The starting design was a 76-residue minibinder that laid three helices against a STAS/SEC14 domain-containing protein from Hymenobacter.

Target sequence: MAFLPPHPYAVHYQTQPPLLRGLVLRPLLTLEFTEACEMLLAMAQRYQCSYWLLDGRANESTRPTDVYQWLVKEFLPQVPRALKQIPHVAFVAQASFWDALQTRSYPLSNPALAAPAFHIGWFTEDDDAEAWLNLSRSTPNLVFQ

Starting binder: MSSSSDARYYKALEALERLPDDERERTIRAMVEGMAAARRAGGPDAGIAFLRRKALDLLEELERRERRRGRRRRRR

The predicted pose of the binder on its target:
Amino acid sequence: MAFLPPHPYAVHYQTQPPLLRGLVLRPLLTLEFTEACEMLLAMAQRYQCSYWLLDGRANESTRPTDVYQWLVKEFLPQVPRALKQIPHVAFVAQASFWDALQTRSYPLSNPALAAPAFHIGWFTEDDDAEAWLNLSRSTPNLVFQ
Amino acid sequence: MSSSSDARYYKALEALERLPDDERERTIRAMVEGMAAARRAGGPDAGIAFLRRKALDLLEELERRERRRGRRRRRR
Repeated sequence: MAFLPPHPYAVHYQTQPPLLRGLVLRPLLTLEFTEACEMLLAMAQRYQCSYWLLDGRANESTRPTDVYQWLVKEFLPQVPRALKQIPHVAFVAQASFWDALQTRSYPLSNPALAAPAFHIGWFTEDDDAEAWLNLSRSTPNLVFQ
Repeated sequence: MSSSSDARYYKALEALERLPDDERERTIRAMVEGMAAARRAGGPDAGIAFLRRKALDLLEELERRERRRGRRRRRR
């Protein structure tokens, strides 16, 4: 029997405190990335949750360039509109991902992403991300770091 | 959880990754646009279902192309 790879991601809504958790379980193929994005938005709308913790530490080898324009021009702008508020999103990734992101990754020709559509925190540890989200919940106008 | 259906879907996703860059980008763009339209009309599950169906359609088309190449090779 040919090996079937494990399911690539999980999305779970935590009730106390309210939090949408996304976890990448292995590197995502391009369409798996888009599927995961749509699942996150669906769950966020269902539970009316604007506090997200997204752990992508396992996704280091993904190539999302084929969908990058969709992500920045179509998907991301619809999130605050669908939630009717600016979400707080904590990203957790390996330090090497953040280094590579700074060298290649700003969506480059899209100045709309320079204006904050999200309150975003960047972390290498999920405990730090969770603490930031909890503080944001108590004081929703925290300075993005 | 049907292992046959899931296996073909994963095979379709792998086949998509191996397409030439121009064809891959156009194909992904069309699939993602259709997924977004299906989501607006019938919700996120409809969008994901659209994506899965289109990926399987792509795999069937690619397999059809290979059968046509095989027939031409055997013509003597």

The binder's Leu13, Leu16, Met31 and Leu51 gathered around the target's Leu31, while its Val32 and Met35 lay against the target's Thr34 and Trp70. Polar links ran from the binder's Tyr9, Glu17 and Arg39 to the target's Glu35, Thr30 and Glu38, respectively. Every structure and effect described here was computed, and none was measured. Each trial mutated the baseline, meaning the best binder up to that point.

In the first trial, Leu13Val/Arg24Gly/Arg39Gln was predicted to impair binding. The shorter Val13 in helix 1 no longer reached the target's Leu31. In helix 2, Gly24 gave up a salt bridge to the target's Asp66, and neutral Gln39 kept a hydrogen bond to Glu38 but lost the salt bridge there and the bond to Gln78. Any of these losses could have contributed.

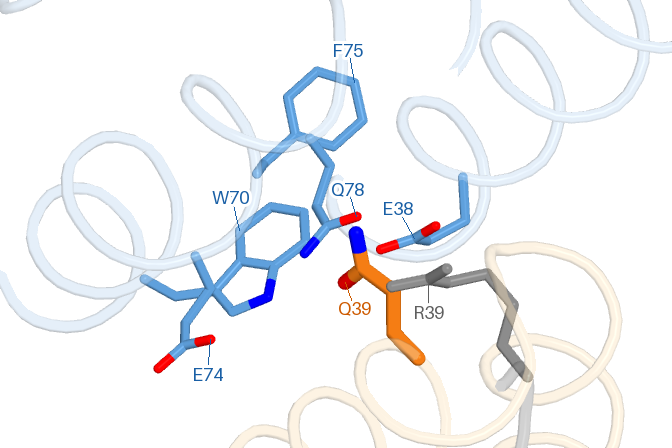
Arg39Gln near the target's Glu38 and Gln78, with the old side chain gray, the new one orange and target residues blue. Only one of the repeated predictions is pictured each time, with dashes for its possible hydrogen bonds; a bond that most other predictions lack is treated as absent in the text.

With Arg24Leu/Met31Tyr, predicted affinity decreased sharply, and the binder could not be placed reliably. Met31, in helix 2, had touched the target's Leu31. A rigid, polar-tipped tyrosine may fit that spot less well than flexible methionine, although the removal of Arg24's charge could also have been responsible.

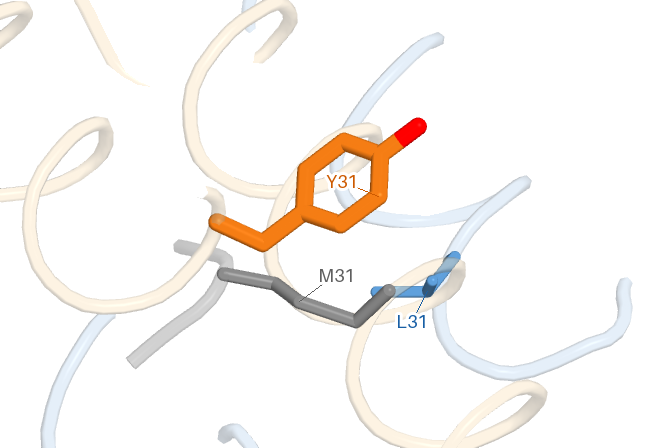
Met31Tyr beside the target's Leu31, with the variant superimposed on the earlier design's pose.

Tyr9Asn/Tyr10Met/Ile48Met was computed to be strongly unfavorable, again leaving no dependable binding mode. It removed two rings from helix 1, one hydrogen-bonded to the target's Glu35 and the other resting on Pro5 and Leu29. It also altered the binder's helix 3 contact with Glu35, so the cause could not be narrowed down.

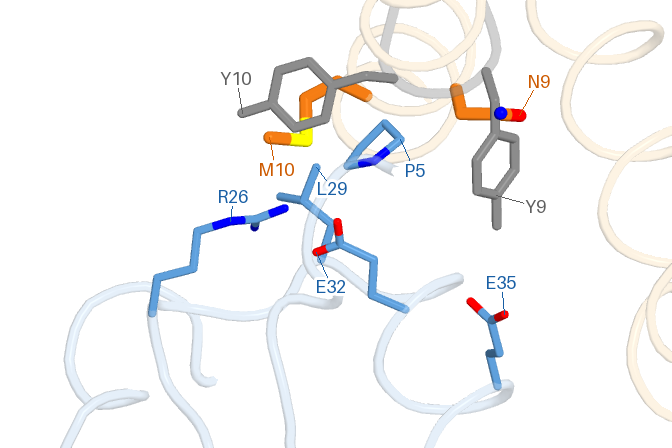
Tyr10Met and Tyr9Asn near the target's Pro5, Leu29 and Glu35.

The modelled interaction got stronger with Tyr10Phe/Glu14Val/Asp21Glu, which became the baseline. Phe10 retained the contacts with the target's Pro5 and Leu29 and added Arg26, suggesting that the ring served well without its hydroxyl. Val14 only grazed Leu29, as the glutamate had, and Glu21 had no lasting partner in this model. The binder's Arg52 also gained a salt bridge to the target's Glu35. No single mutation could be credited.

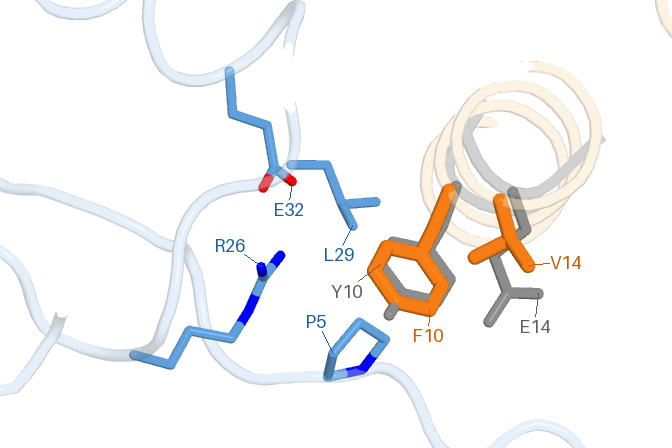
Tyr10Phe and Glu14Val near the target's Pro5, Arg26 and Leu29.

Arg29Leu/Met35Tyr, both in helix 2, was predicted to impair binding severely. Position 29 stayed clear of the target. Tyr35 kept methionine's contacts with the target's Glu38 and Trp70, added Thr34 and hydrogen-bonded to Glu38, while the binder's Pro44 left the target's Ala42. These contacts did not readily explain so large a decline.

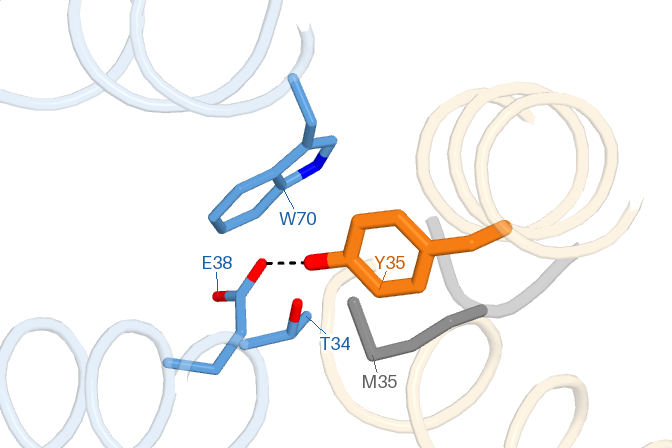
Met35Tyr among the target's Thr34, Glu38 and Trp70.

Predicted affinity increased with Ala7Ile/Ile48Phe, and both mutations were carried forward. Ile7 offered a larger nonpolar side chain to the target's Leu4, which alanine had already touched. Phe48 extended its position's reach from the target's Glu35 and Met39 to Glu38. Better surface coverage at either site may have outweighed the loss of the binder's Arg52 salt bridge.

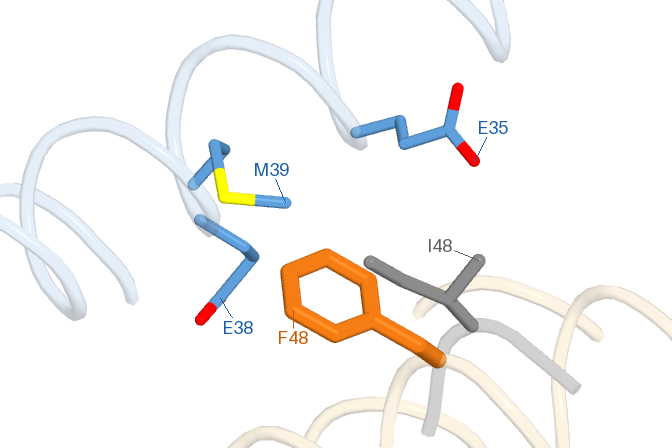
Ile48Phe against the target's Glu35, Glu38 and Met39.

Leu16Ile/Phe48Pro was computed to be favorable and became the next baseline. Ile16 stayed on the target's Leu31, and Pro48 kept Glu38 and Met39 while releasing Glu35. The binder's Ile28 and Val32 gained contacts with the target's Leu31 and Thr34, and its Arg24 exchanged the Asp66 salt bridge for a hydrogen bond to Thr30. Some helix 1 contacts lapsed. Proline often disrupts helices, so its success alongside Ile16 may have reflected a small reseating of the binder.

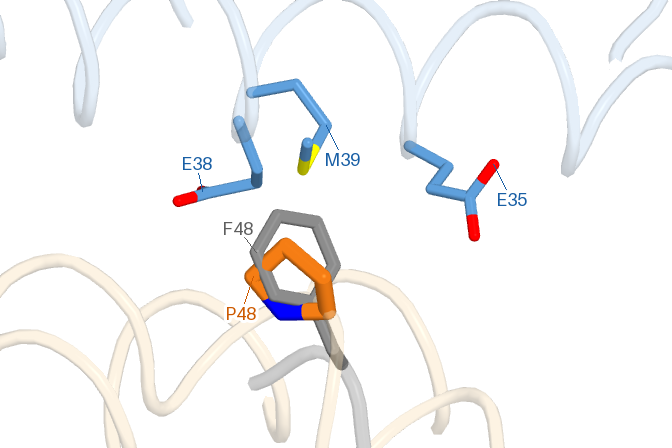
Phe48Pro beside the target's Glu35, Glu38 and Met39.

The modelled interaction got much weaker with Glu17Phe/Arg39Ile/Pro44Thr, and its geometry became uncertain. Glu17 in helix 1 had hydrogen-bonded to both the side chain and backbone of the target's Thr30. Arg39 had engaged Glu38, Leu41 and Gln78, and the binder's loop residue Pro44 had rested on Ala42 and Gln45. Neither phenylalanine nor isoleucine could supply the polar bonds, a likely source of the damage.

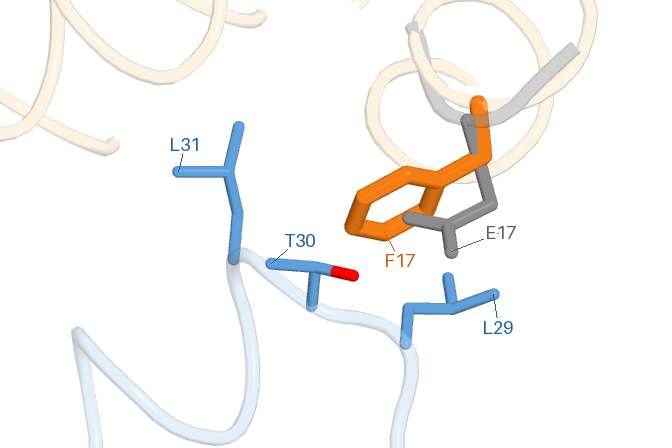
Glu17Phe near the target's Leu29, Thr30 and Leu31, with the variant overlaid on the earlier pose.

Ser2Tyr/Ile28Val left predicted affinity essentially unchanged and was not retained. Serine had been free of the target, whereas Tyr2 lay along the target's Leu4 to His7 and hydrogen-bonded to that stretch's backbone. Val28 preserved the helix 2 contacts with Thr30 and Leu31. Ordering a loose terminus may have cost what the new contacts gained, or the smaller valine may have offset them.

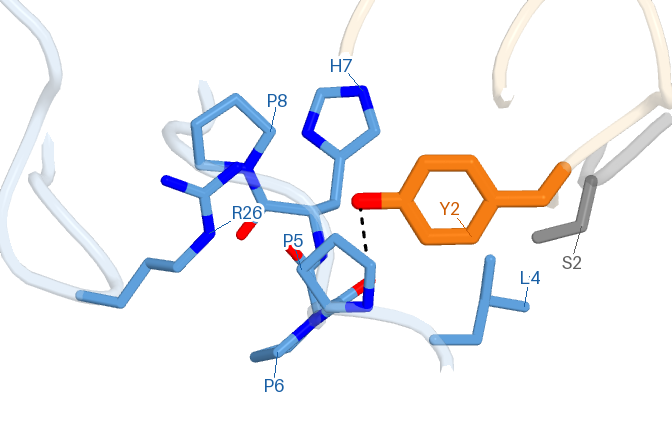
Ser2Tyr alongside the target's Leu4, Pro5, Pro6 and His7.

Tyr9Leu/Phe10Ile was predicted to impair binding. Leu9 had no hydroxyl for the target's Glu35 and lost touch with it. Ile10 merely brushed Arg26 and Leu29, where phenylalanine had covered both as well as Glu32. Keeping these positions hydrophobic was apparently not enough, even with a new salt bridge from the binder's Glu17 to the target's Arg63.

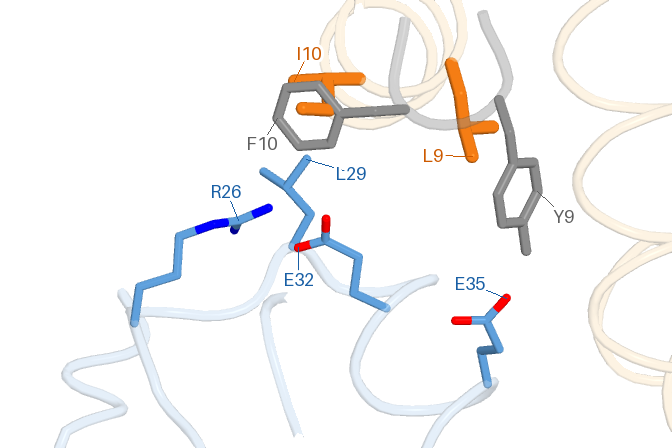
Phe10Ile and Tyr9Leu near the target's Arg26, Leu29, Glu32 and Glu35.

For Phe10Asn/Leu13Gln/Glu21Arg, predicted affinity decreased steeply. Asn10 lost the ring's contacts and only skimmed the target's Pro5. Gln13 left the target's Leu31 to hydrogen-bond with the backbone of Glu32. In this baseline Glu21 formed a salt bridge to the target's Arg63, which the charge reversal abolished. One new hydrogen bond was probably poor compensation for the lost packing and charge pairing.

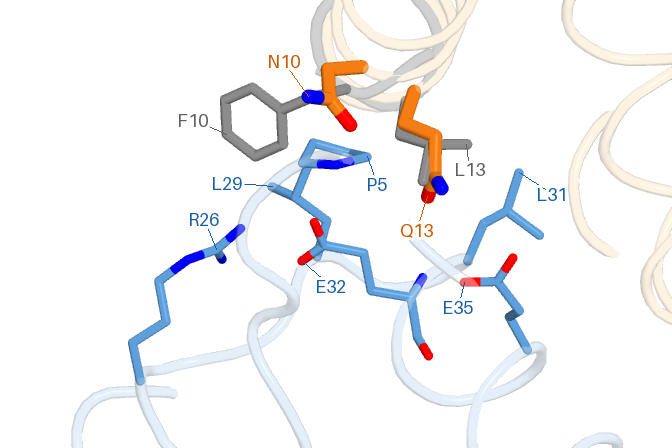
Leu13Gln and Phe10Asn near the target's Pro5, Leu29, Leu31 and Glu32.

Met35Arg/Gly42Ala/Glu60Asp was computed to be highly unfavorable. Positions 42 and 60 had no steady contact before or after. Methionine had spanned the target's Thr34, Glu35 and Glu38, but Arg35 held only Thr34, forming no salt bridge with either glutamate. The binder shifted, and its Arg39 lost the target's Gln78. Position 35 seemed to need nonpolar packing despite its acidic neighbors, though replacing Gly42 could also have strained the end of helix 2.

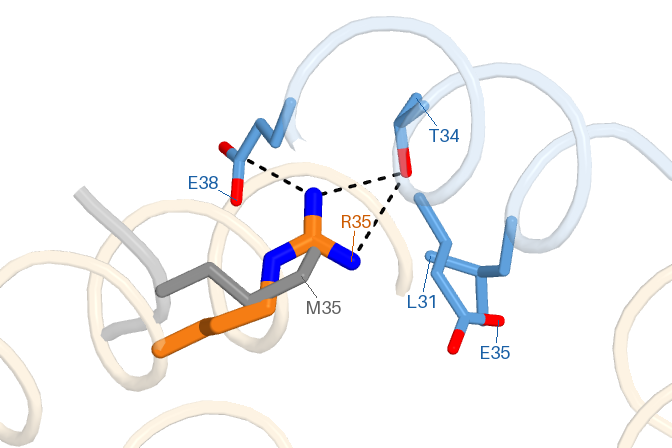
Arg35, from the Met35Arg mutation, near the target's Thr34, Glu35 and Glu38.

With Phe10Met/Glu17Leu, the modelled interaction got far weaker and no trustworthy placement emerged. Helix 1 lost both its ring against the target's Arg26, Leu29 and Glu32 and its carboxylate at Thr30. Leucine might still have covered Leu29, but its side chain could not accept hydrogen bonds.

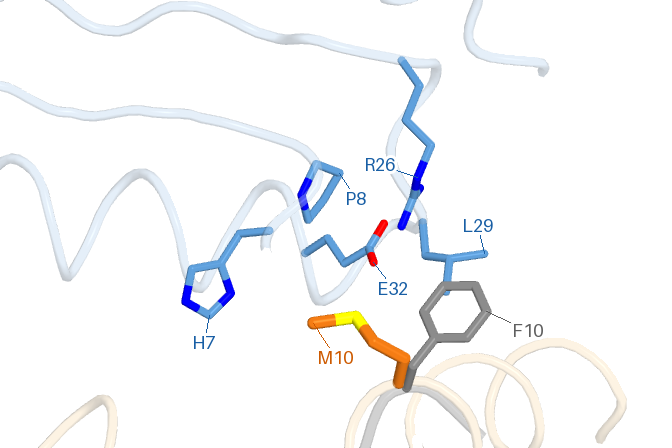
Phe10Met near the target's Arg26, Leu29 and Glu32, with the variant superimposed on the earlier pose.

Glu17Leu/Arg39Tyr was predicted to impair binding greatly, also without a well-defined complex. Here the binder kept Phe10, yet again lacked the carboxylate that had held the target's Thr30. Tyr39 could donate a hydrogen bond but could not replace arginine's charge opposite the target's Glu38. Suspicion of Leu17 grew, although its effect was not isolated.

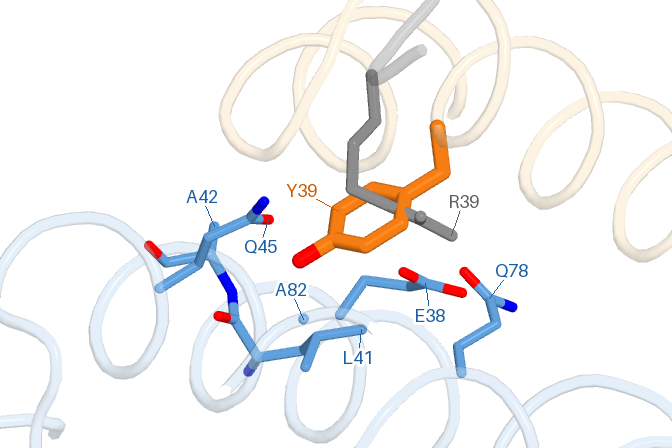
Arg39Tyr near the target's Glu38, Leu41 and Gln78.

Predicted affinity decreased heavily with Phe10Asn/Arg39Glu. The binder adopted a different pose, in which Asn10 hydrogen-bonded to the target's Trp132 and Glu39 found no stable partner. In the original arrangement, Glu39 would have faced the like-charged Glu38 of the target. That repulsion and the missing ring plausibly dislodged the binder.

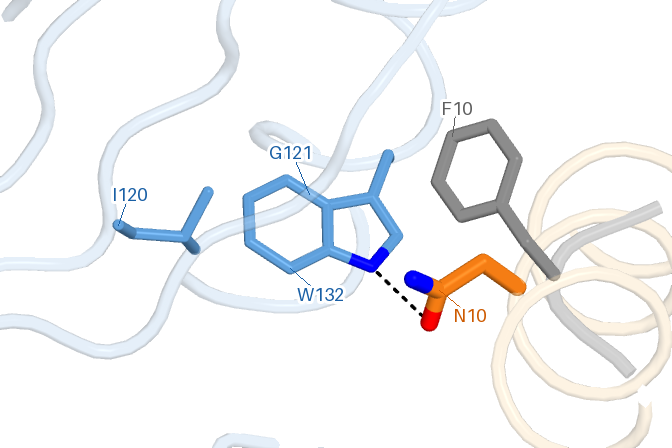
Phe10Asn near the target's Ile120, Gly121 and Trp132, with the old binder overlaid on the new pose.

Arg24Gln/Met35His was computed to be very unfavorable. Arg24 had hydrogen-bonded to the target's Thr30 and lain against Arg63 despite their like charges, whereas Gln24 only grazed Pro64. His35 bonded to the target's Glu38 and touched Trp70 but gave up Thr34 and Glu35. The binder shifted, losing contacts through Val32, Arg39 and Pro44. As with tyrosine at position 35, a hydrogen bond to Glu38 did not rescue the variant.

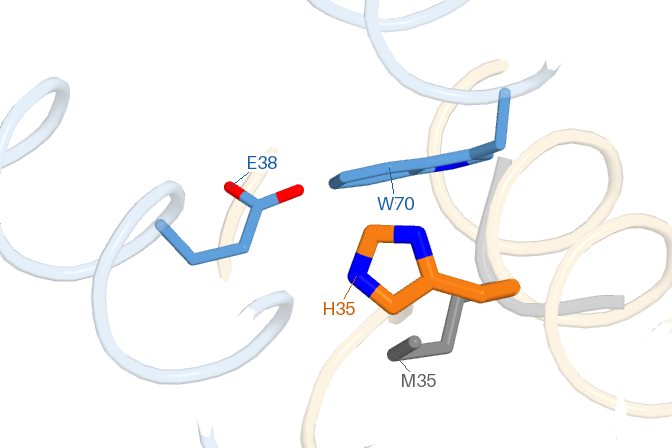
Met35His beside the target's Glu38 and Trp70, with the old binder superimposed on the new pose.

The modelled interaction got much weaker with Tyr9Arg/Leu13Arg/Arg24Tyr, which could not be positioned with confidence. Arg9 might in principle have paired with the target's Glu35, but Arg13 put a charge where leucine had met the target's Leu31, and Tyr24 replaced the arginine bonded to Thr30. Burying a charge at that hydrophobic patch was one plausible cause.

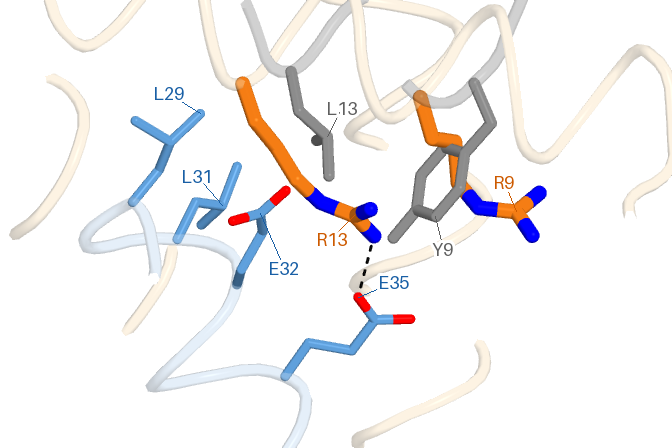
Leu13Arg and Tyr9Arg near the target's Leu31, Glu32 and Glu35.

The best design overall was the baseline from the seventh trial, carrying Ala7Ile/Tyr10Phe/Glu14Val/Leu16Ile/Asp21Glu/Ile48Pro. It was predicted to bind far better than the start, with a confidently modelled interface.

Final binder: MSSSSDIRYFKALVAIERLPEDERERTIRAMVEGMAAARRAGGPDAGPAFLRRKALDLLEELERRERRRGRRRRRR

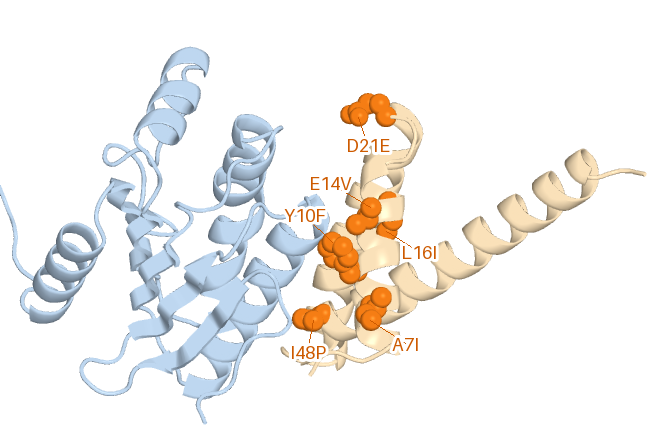
The whole final complex, with the target pale blue, the binder pale orange and side chains that differ from the start as orange spheres.

Because mutations always came in groups, preferences at single positions remain inferences. The predictions favor a hydrophobic enclosure for the target's Leu31, built from the binder's Leu13, Ile16, Ile28, Met31 and Leu51. They also favor an aromatic ring at binder position 10 over the target's Arg26 and Leu29, flexible, nonpolar methionine at 35 across Thr34 and Glu38, and a nonpolar residue at 48 against Met39, with proline in the best design.

Around this core, the favored polar groups are the binder's Tyr9 for the target's Glu35, Glu17 and Arg24 for Thr30, Glu21 for Arg63, and Arg39 for Glu38 and Gln78. The changes to avoid, by these predictions, are removing the ring at 10, shortening 13 or making it polar, putting rings or charge at 35, and above all trading away the carboxylate at 17 or the positive charge at 39. Extra contacts were not enough in themselves: the favored designs refined the packing while keeping these polar anchors.